The target is a bacterial Dabb family protein.

Target sequence: MSRYRHIVLFWLKDASPAGIAEAREKLLSLQGRIPGLVSLEAEPDAERSERSCDLCLDTLFDSKAALDAYRTHPAHLPVIAYMKEHAAKSCTADYPVR

Starting binder sequence: QHNQQQEEEDEARERLAMELIYRIMGRLERAERRARAAGLPPHAAQQHHHHHQHYPGMSKAEQRQYERDYRMLQRVMANPALQFV

Predicted starting complex, target first:
């Protein structure tokens, strides 16, 4: 079946370089702990325009089923709680990869 | 059509999801502390395939509560509006 990409753009309540770095480290803590997670990148936006997010999460899963399981995986729950407290807004894109 | 009732329902569902997330996190933290105090292995490695694995730091009753909360979280999080992260 198709691999699945899950991208999240975050706007943080504290968008200082330190605030962004802390949120980035929280997202990176998922690395190696989620079944079926092929790759994870978490990077600050470099352009800093009016339309820019603060931090981008880019994950690739080996299947849609792996992405679905990730949503409630116990390792993911503290990250959800962190981002609900520290992000002002988020937007997502989920799609299959050829 | 988007309306006030639908927004209130989405907010209530989100509050329930967060309540369940914090409750589950608390149960896991307490179980980890108990397992560590007893010299047992950390339970994180026991979750990679099944979320209903027995946790060494939980009693049977605590394990059943954890599983009930987790199943409810899975039902609540099936709503696409809650896919925030």
């Amino acid at each position: 079946m198709s691999r699945y990409r899950h991208i999240v753009l975050f706007w943080l309540k504290d968008a200082s370089p330190a605030g962004i770095a802390e949120a980035r480290e929280k997202l990176l803590s998922l690395q190696g702990r989620i079944p079926g997670l092929v790759s994870l990148e978490a990077e600050p936006d470099a352009e800093r325009s009016e339309r820019s997010c603060d931090l981008c999460l880019d994950t690739l899963f080996d299947s849609k089923a792996a992405l679905d399981a990730y949503r409630t995986h116990p390792a993911h729950l503290p990250v959800i709680a962190y981002m609900k407290e520290h992000a002002a807004k988020s937007c997502t894109a989920d799609y299959p990869v050829r | 059509q988007h309306n006030q009732q639908q927004e209130e329902e989405d907010e209530a569902r989100e509050r329930l999801a967060m309540e369940l997330i914090y409750r589950i996190m608390g149960r896991l933290e307490r179980a980890e502390r108990r397992a560590r105090a007893a010299g047992l292995p950390p339970h994180a490695a026991q979750q990679h395939h099944h979320h209903h694995q027995h946790y060494p730091g939980m009693s049977k009753a605590e394990q059943r509560q954890y599983e009930r909360d987790y199943r409810m979280l899975q039902r609540v999080m099936a709503n696409p509006a809650l896919q925030f992260v």

All structures and binding changes here are a computational model's predictions, not experimental observations.

## Trial 1: I21M

Problem: I21, in the binder's first helix, rests against target L77 and I80. What does I21M do?

Solution: It is predicted to weaken binding, so the starting design remains the parent. Methionine reaches the same residues, but its flexible chain may fit less snugly than branched isoleucine.

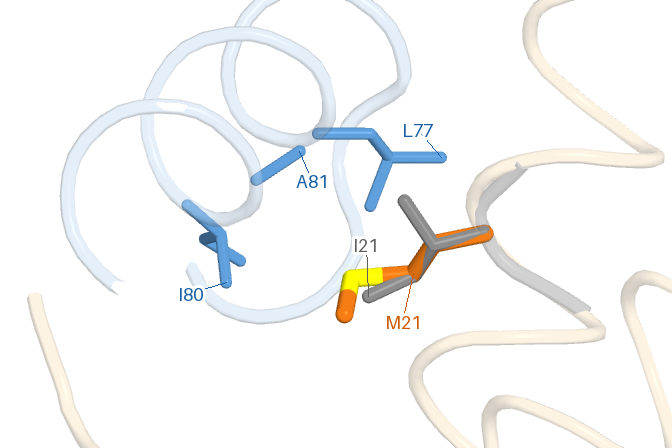
I21M beside target L77, I80 and A81, with the old side chain gray, the new one orange and target residues blue. Dashes in these pictures mark polar contacts in a single prediction; a bond that most other predictions lack is treated as absent in the text.

## Trial 2: H51M, Q74Y, F84Q

Problem: Binder H51 touches target P74, and binder Q74 touches target T72. In the binder's tail, F84 meets target M83, K84, A87 and S90. How do H51M, Q74Y and F84Q fare together?

Solution: The variant is inferior by the score. M51 loses contact, Y74 only grazes T72, and Q84 keeps just a backbone hydrogen bond to S90. Any of these losses could be responsible.

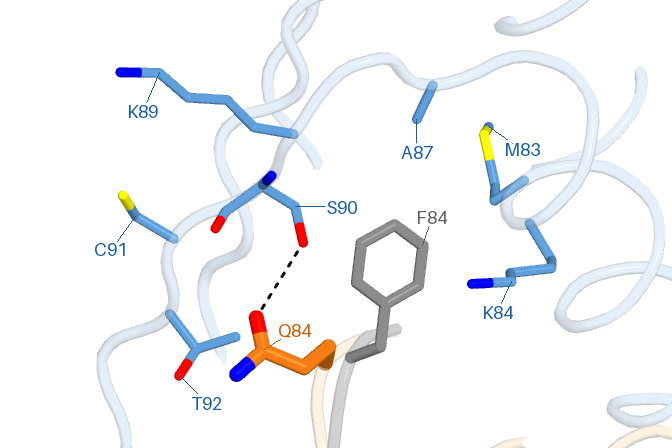
F84Q near target M83, K84, A87 and S90.

## Trial 3: E14D, L73V, F84E

Problem: Binder E14, in the first helix, forms a salt bridge with target K84. Binder L73, in the second, contacts target T72 and L77, while F84 lies against target M83 and K84. What follows from E14D, L73V and F84E?

Solution: Binding becomes far less likely, by the model, which cannot place the binder reliably. Shorter side chains and a charge replacing a ring may all contribute.

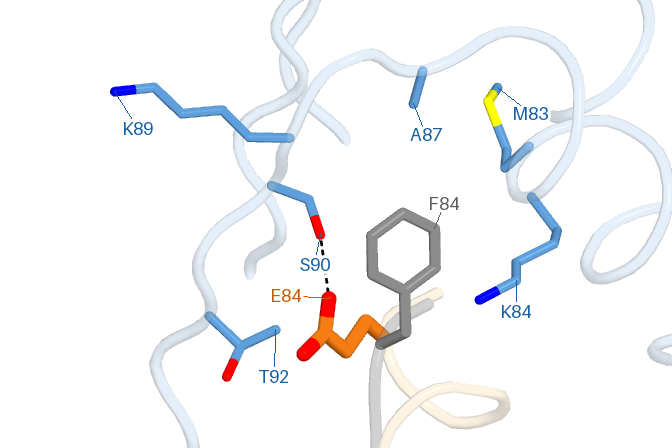
F84E near target M83, K84 and S90.

## Trial 4: E14M

Problem: Binder E14 both leans on target K84 and pairs with its charge. What happens with E14M?

Solution: It is predicted to strengthen binding and becomes the parent. The salt bridge goes, but M14 still touches K84. Methionine may suit lysine's hydrocarbon stem, and exposed salt bridges often contribute little.

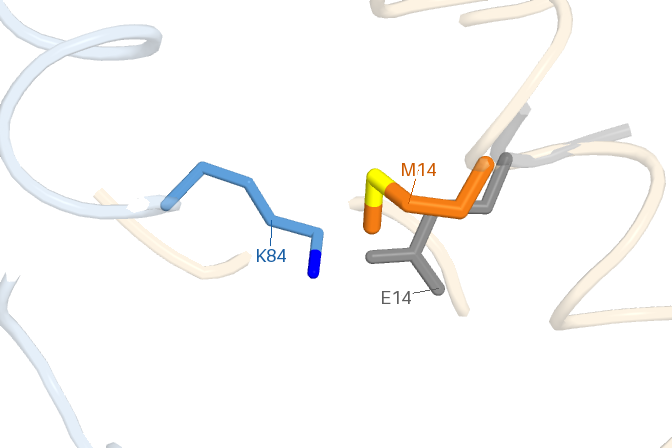
E14M beside target K84.

## Trial 5: M18I, A45V, L73A

Problem: Binder M18 covers target A81 and K84, loop residue A45 has no lasting contact, and L73 meets target T72 and L77. What do M18I, A45V and L73A do?

Solution: They are predicted to diminish binding sharply, leaving no dependable pose. Losing most of the leucine side chain is a plausible cause, though it is not tested alone here.

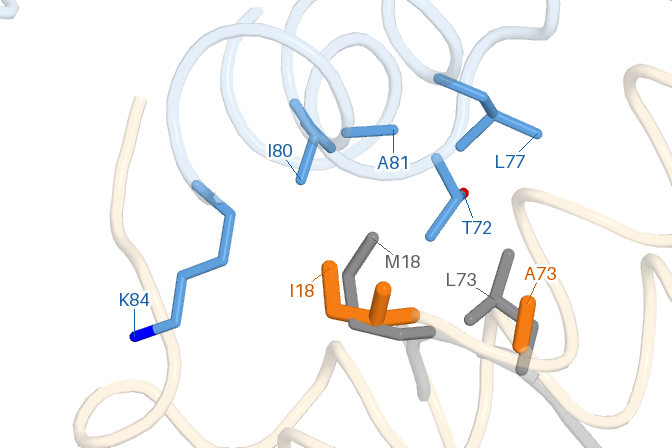
M18I and L73A with target T72, L77, A81 and K84.

## Trial 6: R13D, H48Q, Q83H

Problem: Binder R13 and H48 make no regular target contact, while tail residue Q83 touches and hydrogen-bonds to target R71. How do R13D, H48Q and Q83H compare with the parent?

Solution: This variant is predicted to bind more tightly, and the new parent carries all three mutations plus E14M. H83 keeps the hydrogen bond, binder M77 now also touches R71, and D13 and Q48 stay off the interface. Better packing around R71 may help, but no single mutation can take credit.

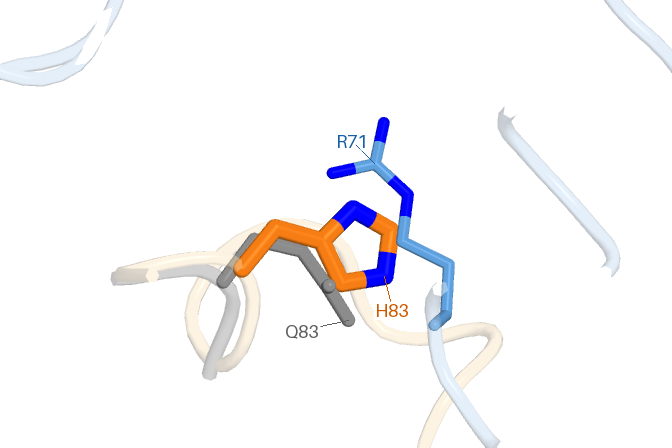
Q83H beside target R71.

## Trial 7: I24L, Y66V, F84Y

Problem: Binder I24 touches target L77, and Y66 brushes target P74. In this parent, F84 sits against target I80, M83 and K84. What results from I24L, Y66V and F84Y?

Solution: The model rates binding as less likely. L24 keeps its contact, V66 loses touch, and Y84 adds a hydrogen bond to the I80 backbone. That extra bond does not ensure a better design, and the contacts leave the cause unclear.

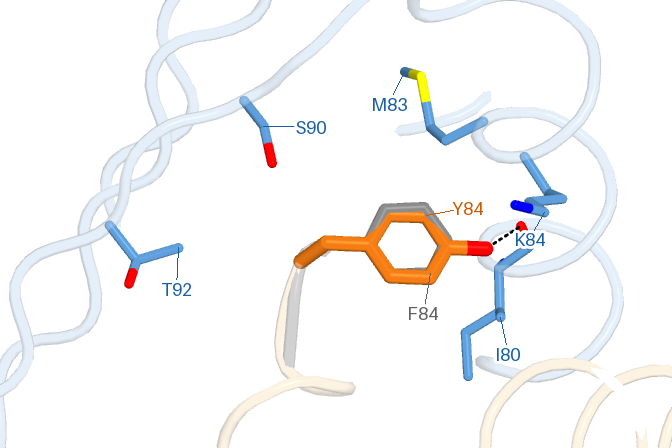
F84Y with target I80, M83, K84 and S90.

## Trial 8: L73Y, F84I, V85I

Problem: Binder L73 meets target T72 and L77, and F84 meets I80, M83 and K84. Binder V85 nestles among target F10, H76, I80 and M83. What is the effect of L73Y, F84I and V85I?

Solution: The variant is far inferior by the score. Y73 keeps both partners and I85 adds target V79, but I84 loses M83. Binder Y70 also loses its packing and one hydrogen bond with T72, and binder M77 leaves target R71. The bulky Y73 may crowd these neighbors, though the mutations cannot be separated.

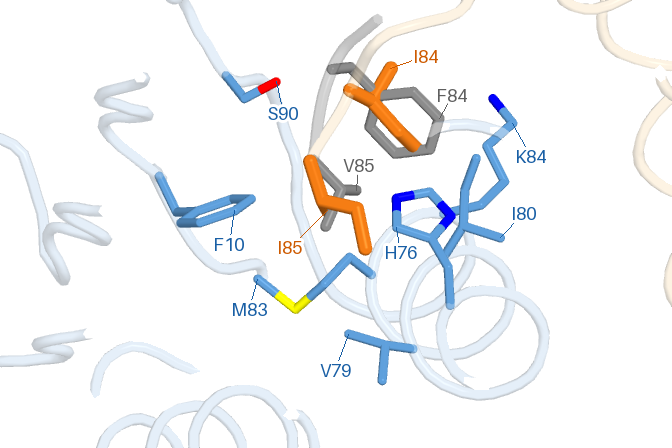
V85I and F84I among target F10, H76, V79, I80, M83 and K84.

## Trial 9: Q47N

Problem: Binder loop residue Q47 only skims target G32. Does Q47N matter?

Solution: Predicted binding is essentially unchanged, and the parent stays. N47 loses the faint contact while binder Q48 picks up target P35, suggesting that little depends on this edge of the interface.

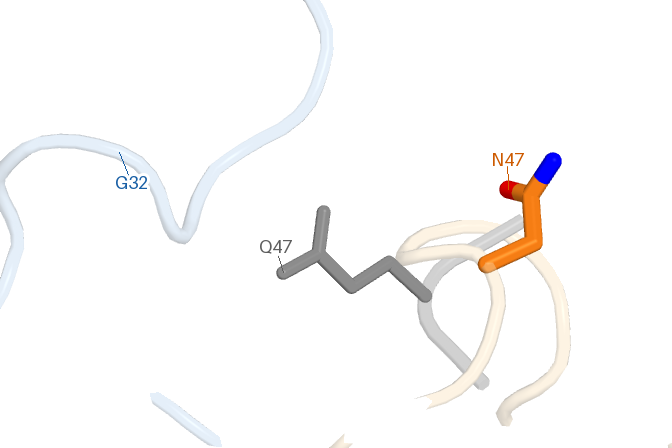
Q47N near target G32.

## Trial 10: L73S

Problem: Binder L73 lies against target T72 and L77. What does L73S do by itself?

Solution: It is predicted to weaken binding greatly, and the binder's position becomes uncertain. Small, polar serine probably cannot replace leucine's nonpolar packing.

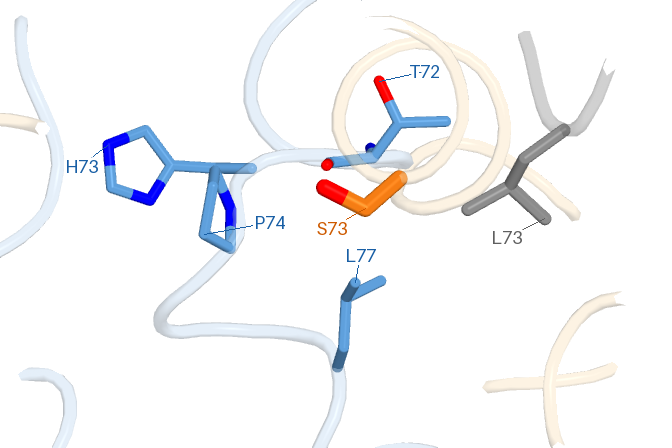
L73S, laid onto the parent's pose, near target T72 and L77.

## Trial 11: I21S, Y70N, F84T

Problem: Binder I21 contacts target L77 and I80, binder Y70 hydrogen-bonds to target T72, and F84 lies along target I80, M83 and K84. How do I21S, Y70N and F84T fare?

Solution: The variant is predicted to bind far more weakly. The binder shifts: S21 meets target P74 and L77, N70 detaches, and T84 makes only glancing contacts. Shrinking three large side chains likely removes too much packing.

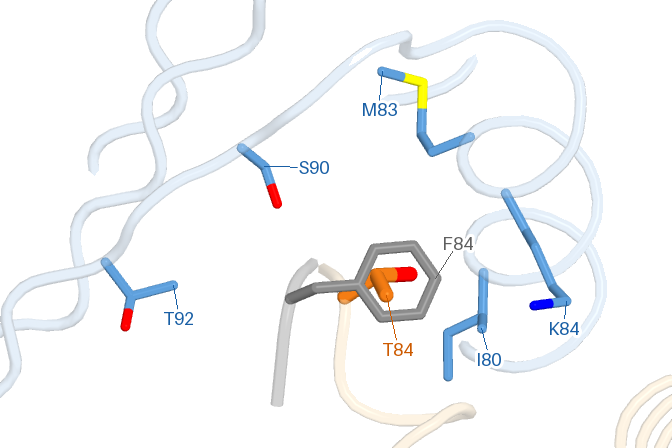
F84T near target I80, M83, K84 and S90.

## Trial 12: L73H

Problem: Binder L73 spans target T72 and L77. What happens with L73H?

Solution: The model finds binding much less likely and offers no trustworthy arrangement. Histidine has bulk but is flat and polar. Together with the other substitutions here, this suggests a need for leucine's shape and nonpolar character.

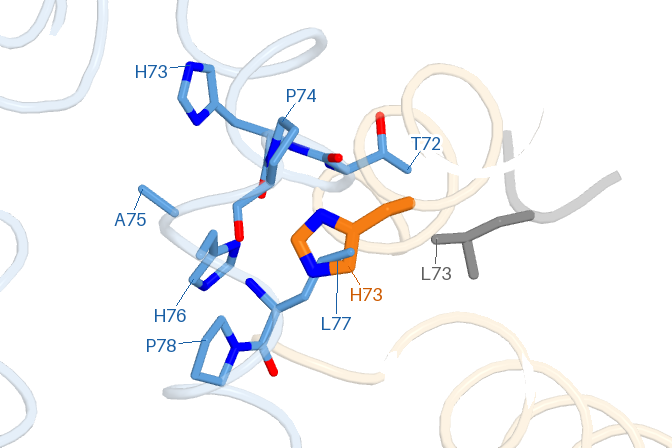
L73H, laid onto the parent's pose, near target T72, P74 and L77.

## Trial 13: I21F

Problem: Binder I21 sits against target L77 and I80. What does I21F change?

Solution: Predicted binding is greatly diminished. The pose moves, with F21 meeting target P74, L77 and P78. Binder M14 and M18 lose target K84, and Y22 loses A81. The ring seems too large for the original position.

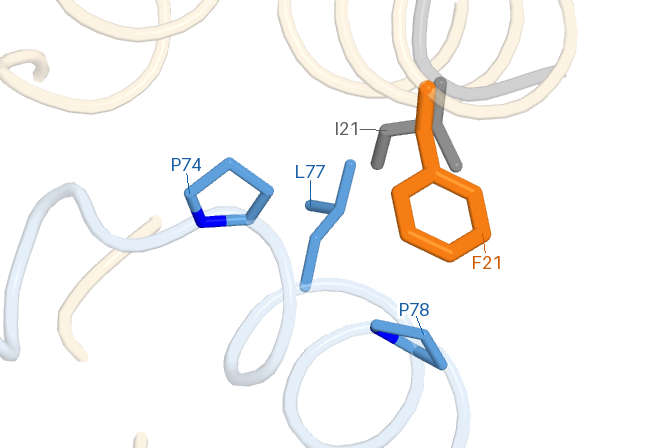
I21F, with the parent laid onto the new pose, near target P74, L77 and P78.

## Trial 14: Y55W

Problem: Binder loop residue Y55 lightly brushes target P74. What comes of Y55W?

Solution: The two designs are about equal by the score, so the parent is kept. W55 makes fuller contact with P74, as aromatic rings often do with proline, but this peripheral contact apparently adds little.

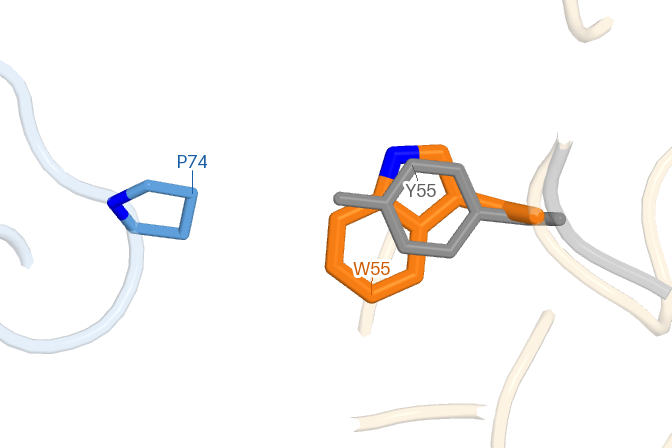
Y55W beside target P74.

## Trial 15: I21L, Q47E, M77E

Problem: Binder I21 touches target L77 and I80, Q47 skims target G32, and binder M77 lies against target R71 and T72. What do I21L, Q47E and M77E do?

Solution: Together they are predicted to weaken binding substantially. L21 keeps its partners and adds A81, E47 loses contact, and binder F84 slips off I80. E77 retains only T72, with no salt bridge to R71. Altered shape at 21 or lost packing at 77 could each contribute.

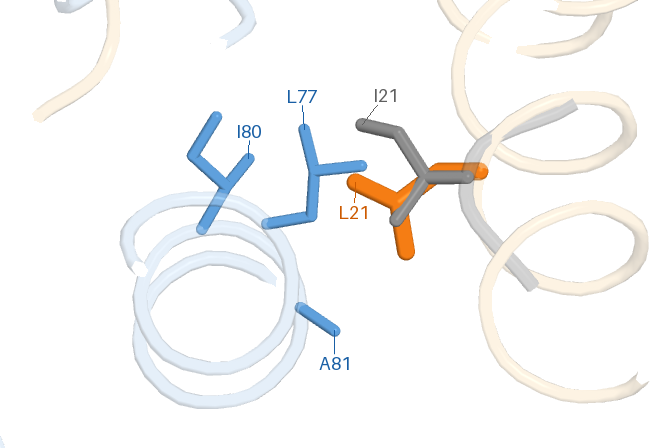
I21L with target L77, I80 and A81.

## Trial 16: I24R

Problem: Binder I24, in the first helix, presses against target L77. How does I24R fare?

Solution: It is predicted to bind much more weakly. R24 hardly reaches L77, binder M25 loses that residue too, and binder Y70 loses its hydrogen bond to the T72 backbone. A long, charged side chain probably disrupts this nonpolar cluster.

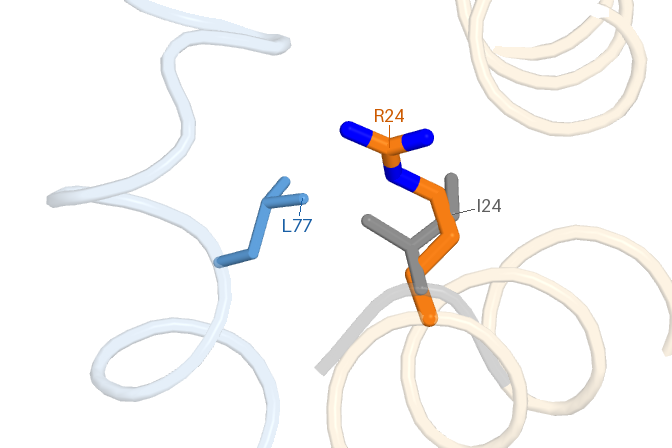
I24R beside target L77.

## What the target wants

The best design comes from trial 6 and carries R13D, E14M, H48Q and Q83H. It is far superior to the start by the score, with a confidently predicted interface.

Final binder sequence: QHNQQQEEEDEADMRLAMELIYRIMGRLERAERRARAAGLPPHAAQQQHHHHQHYPGMSKAEQRQYERDYRMLQRVMANPALHFV

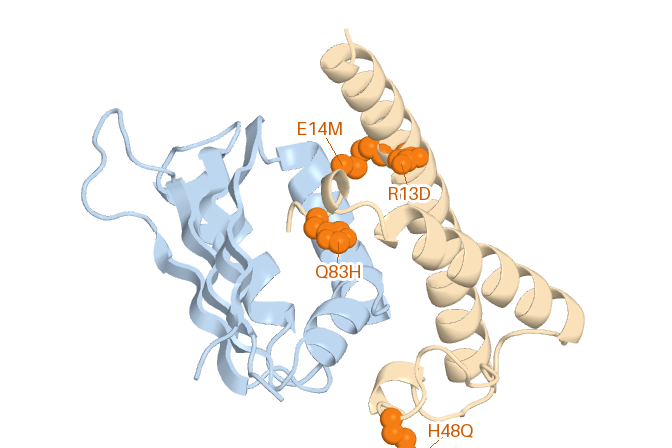
The final complex, with the target pale blue, the binder pale orange and side chains that differ from the start as orange spheres.

The predictions favor closely fitted nonpolar side chains around target L77, I80 and A81. Single mutations support keeping binder I21, I24 and L73, with M18, Y22 and M25 completing that surface. Against target K84, methionine at binder position 14 is preferred to glutamate.

At target R71 and T72, the favored design uses binder Y70 and H83 for hydrogen bonds and Q74 and M77 for packing. Its tail places nonpolar F84 and V85 against the target's F10, I80 and M83 patch, with backbone hydrogen bonds to S90 and H6. These positions change only in combination with others, so their individual needs are less certain.

The predictions argue against small or polar residues at binder position 73, methionine or phenylalanine at 21, and arginine at 24. The single mutations at binder loop positions 47 and 55 make little predicted difference.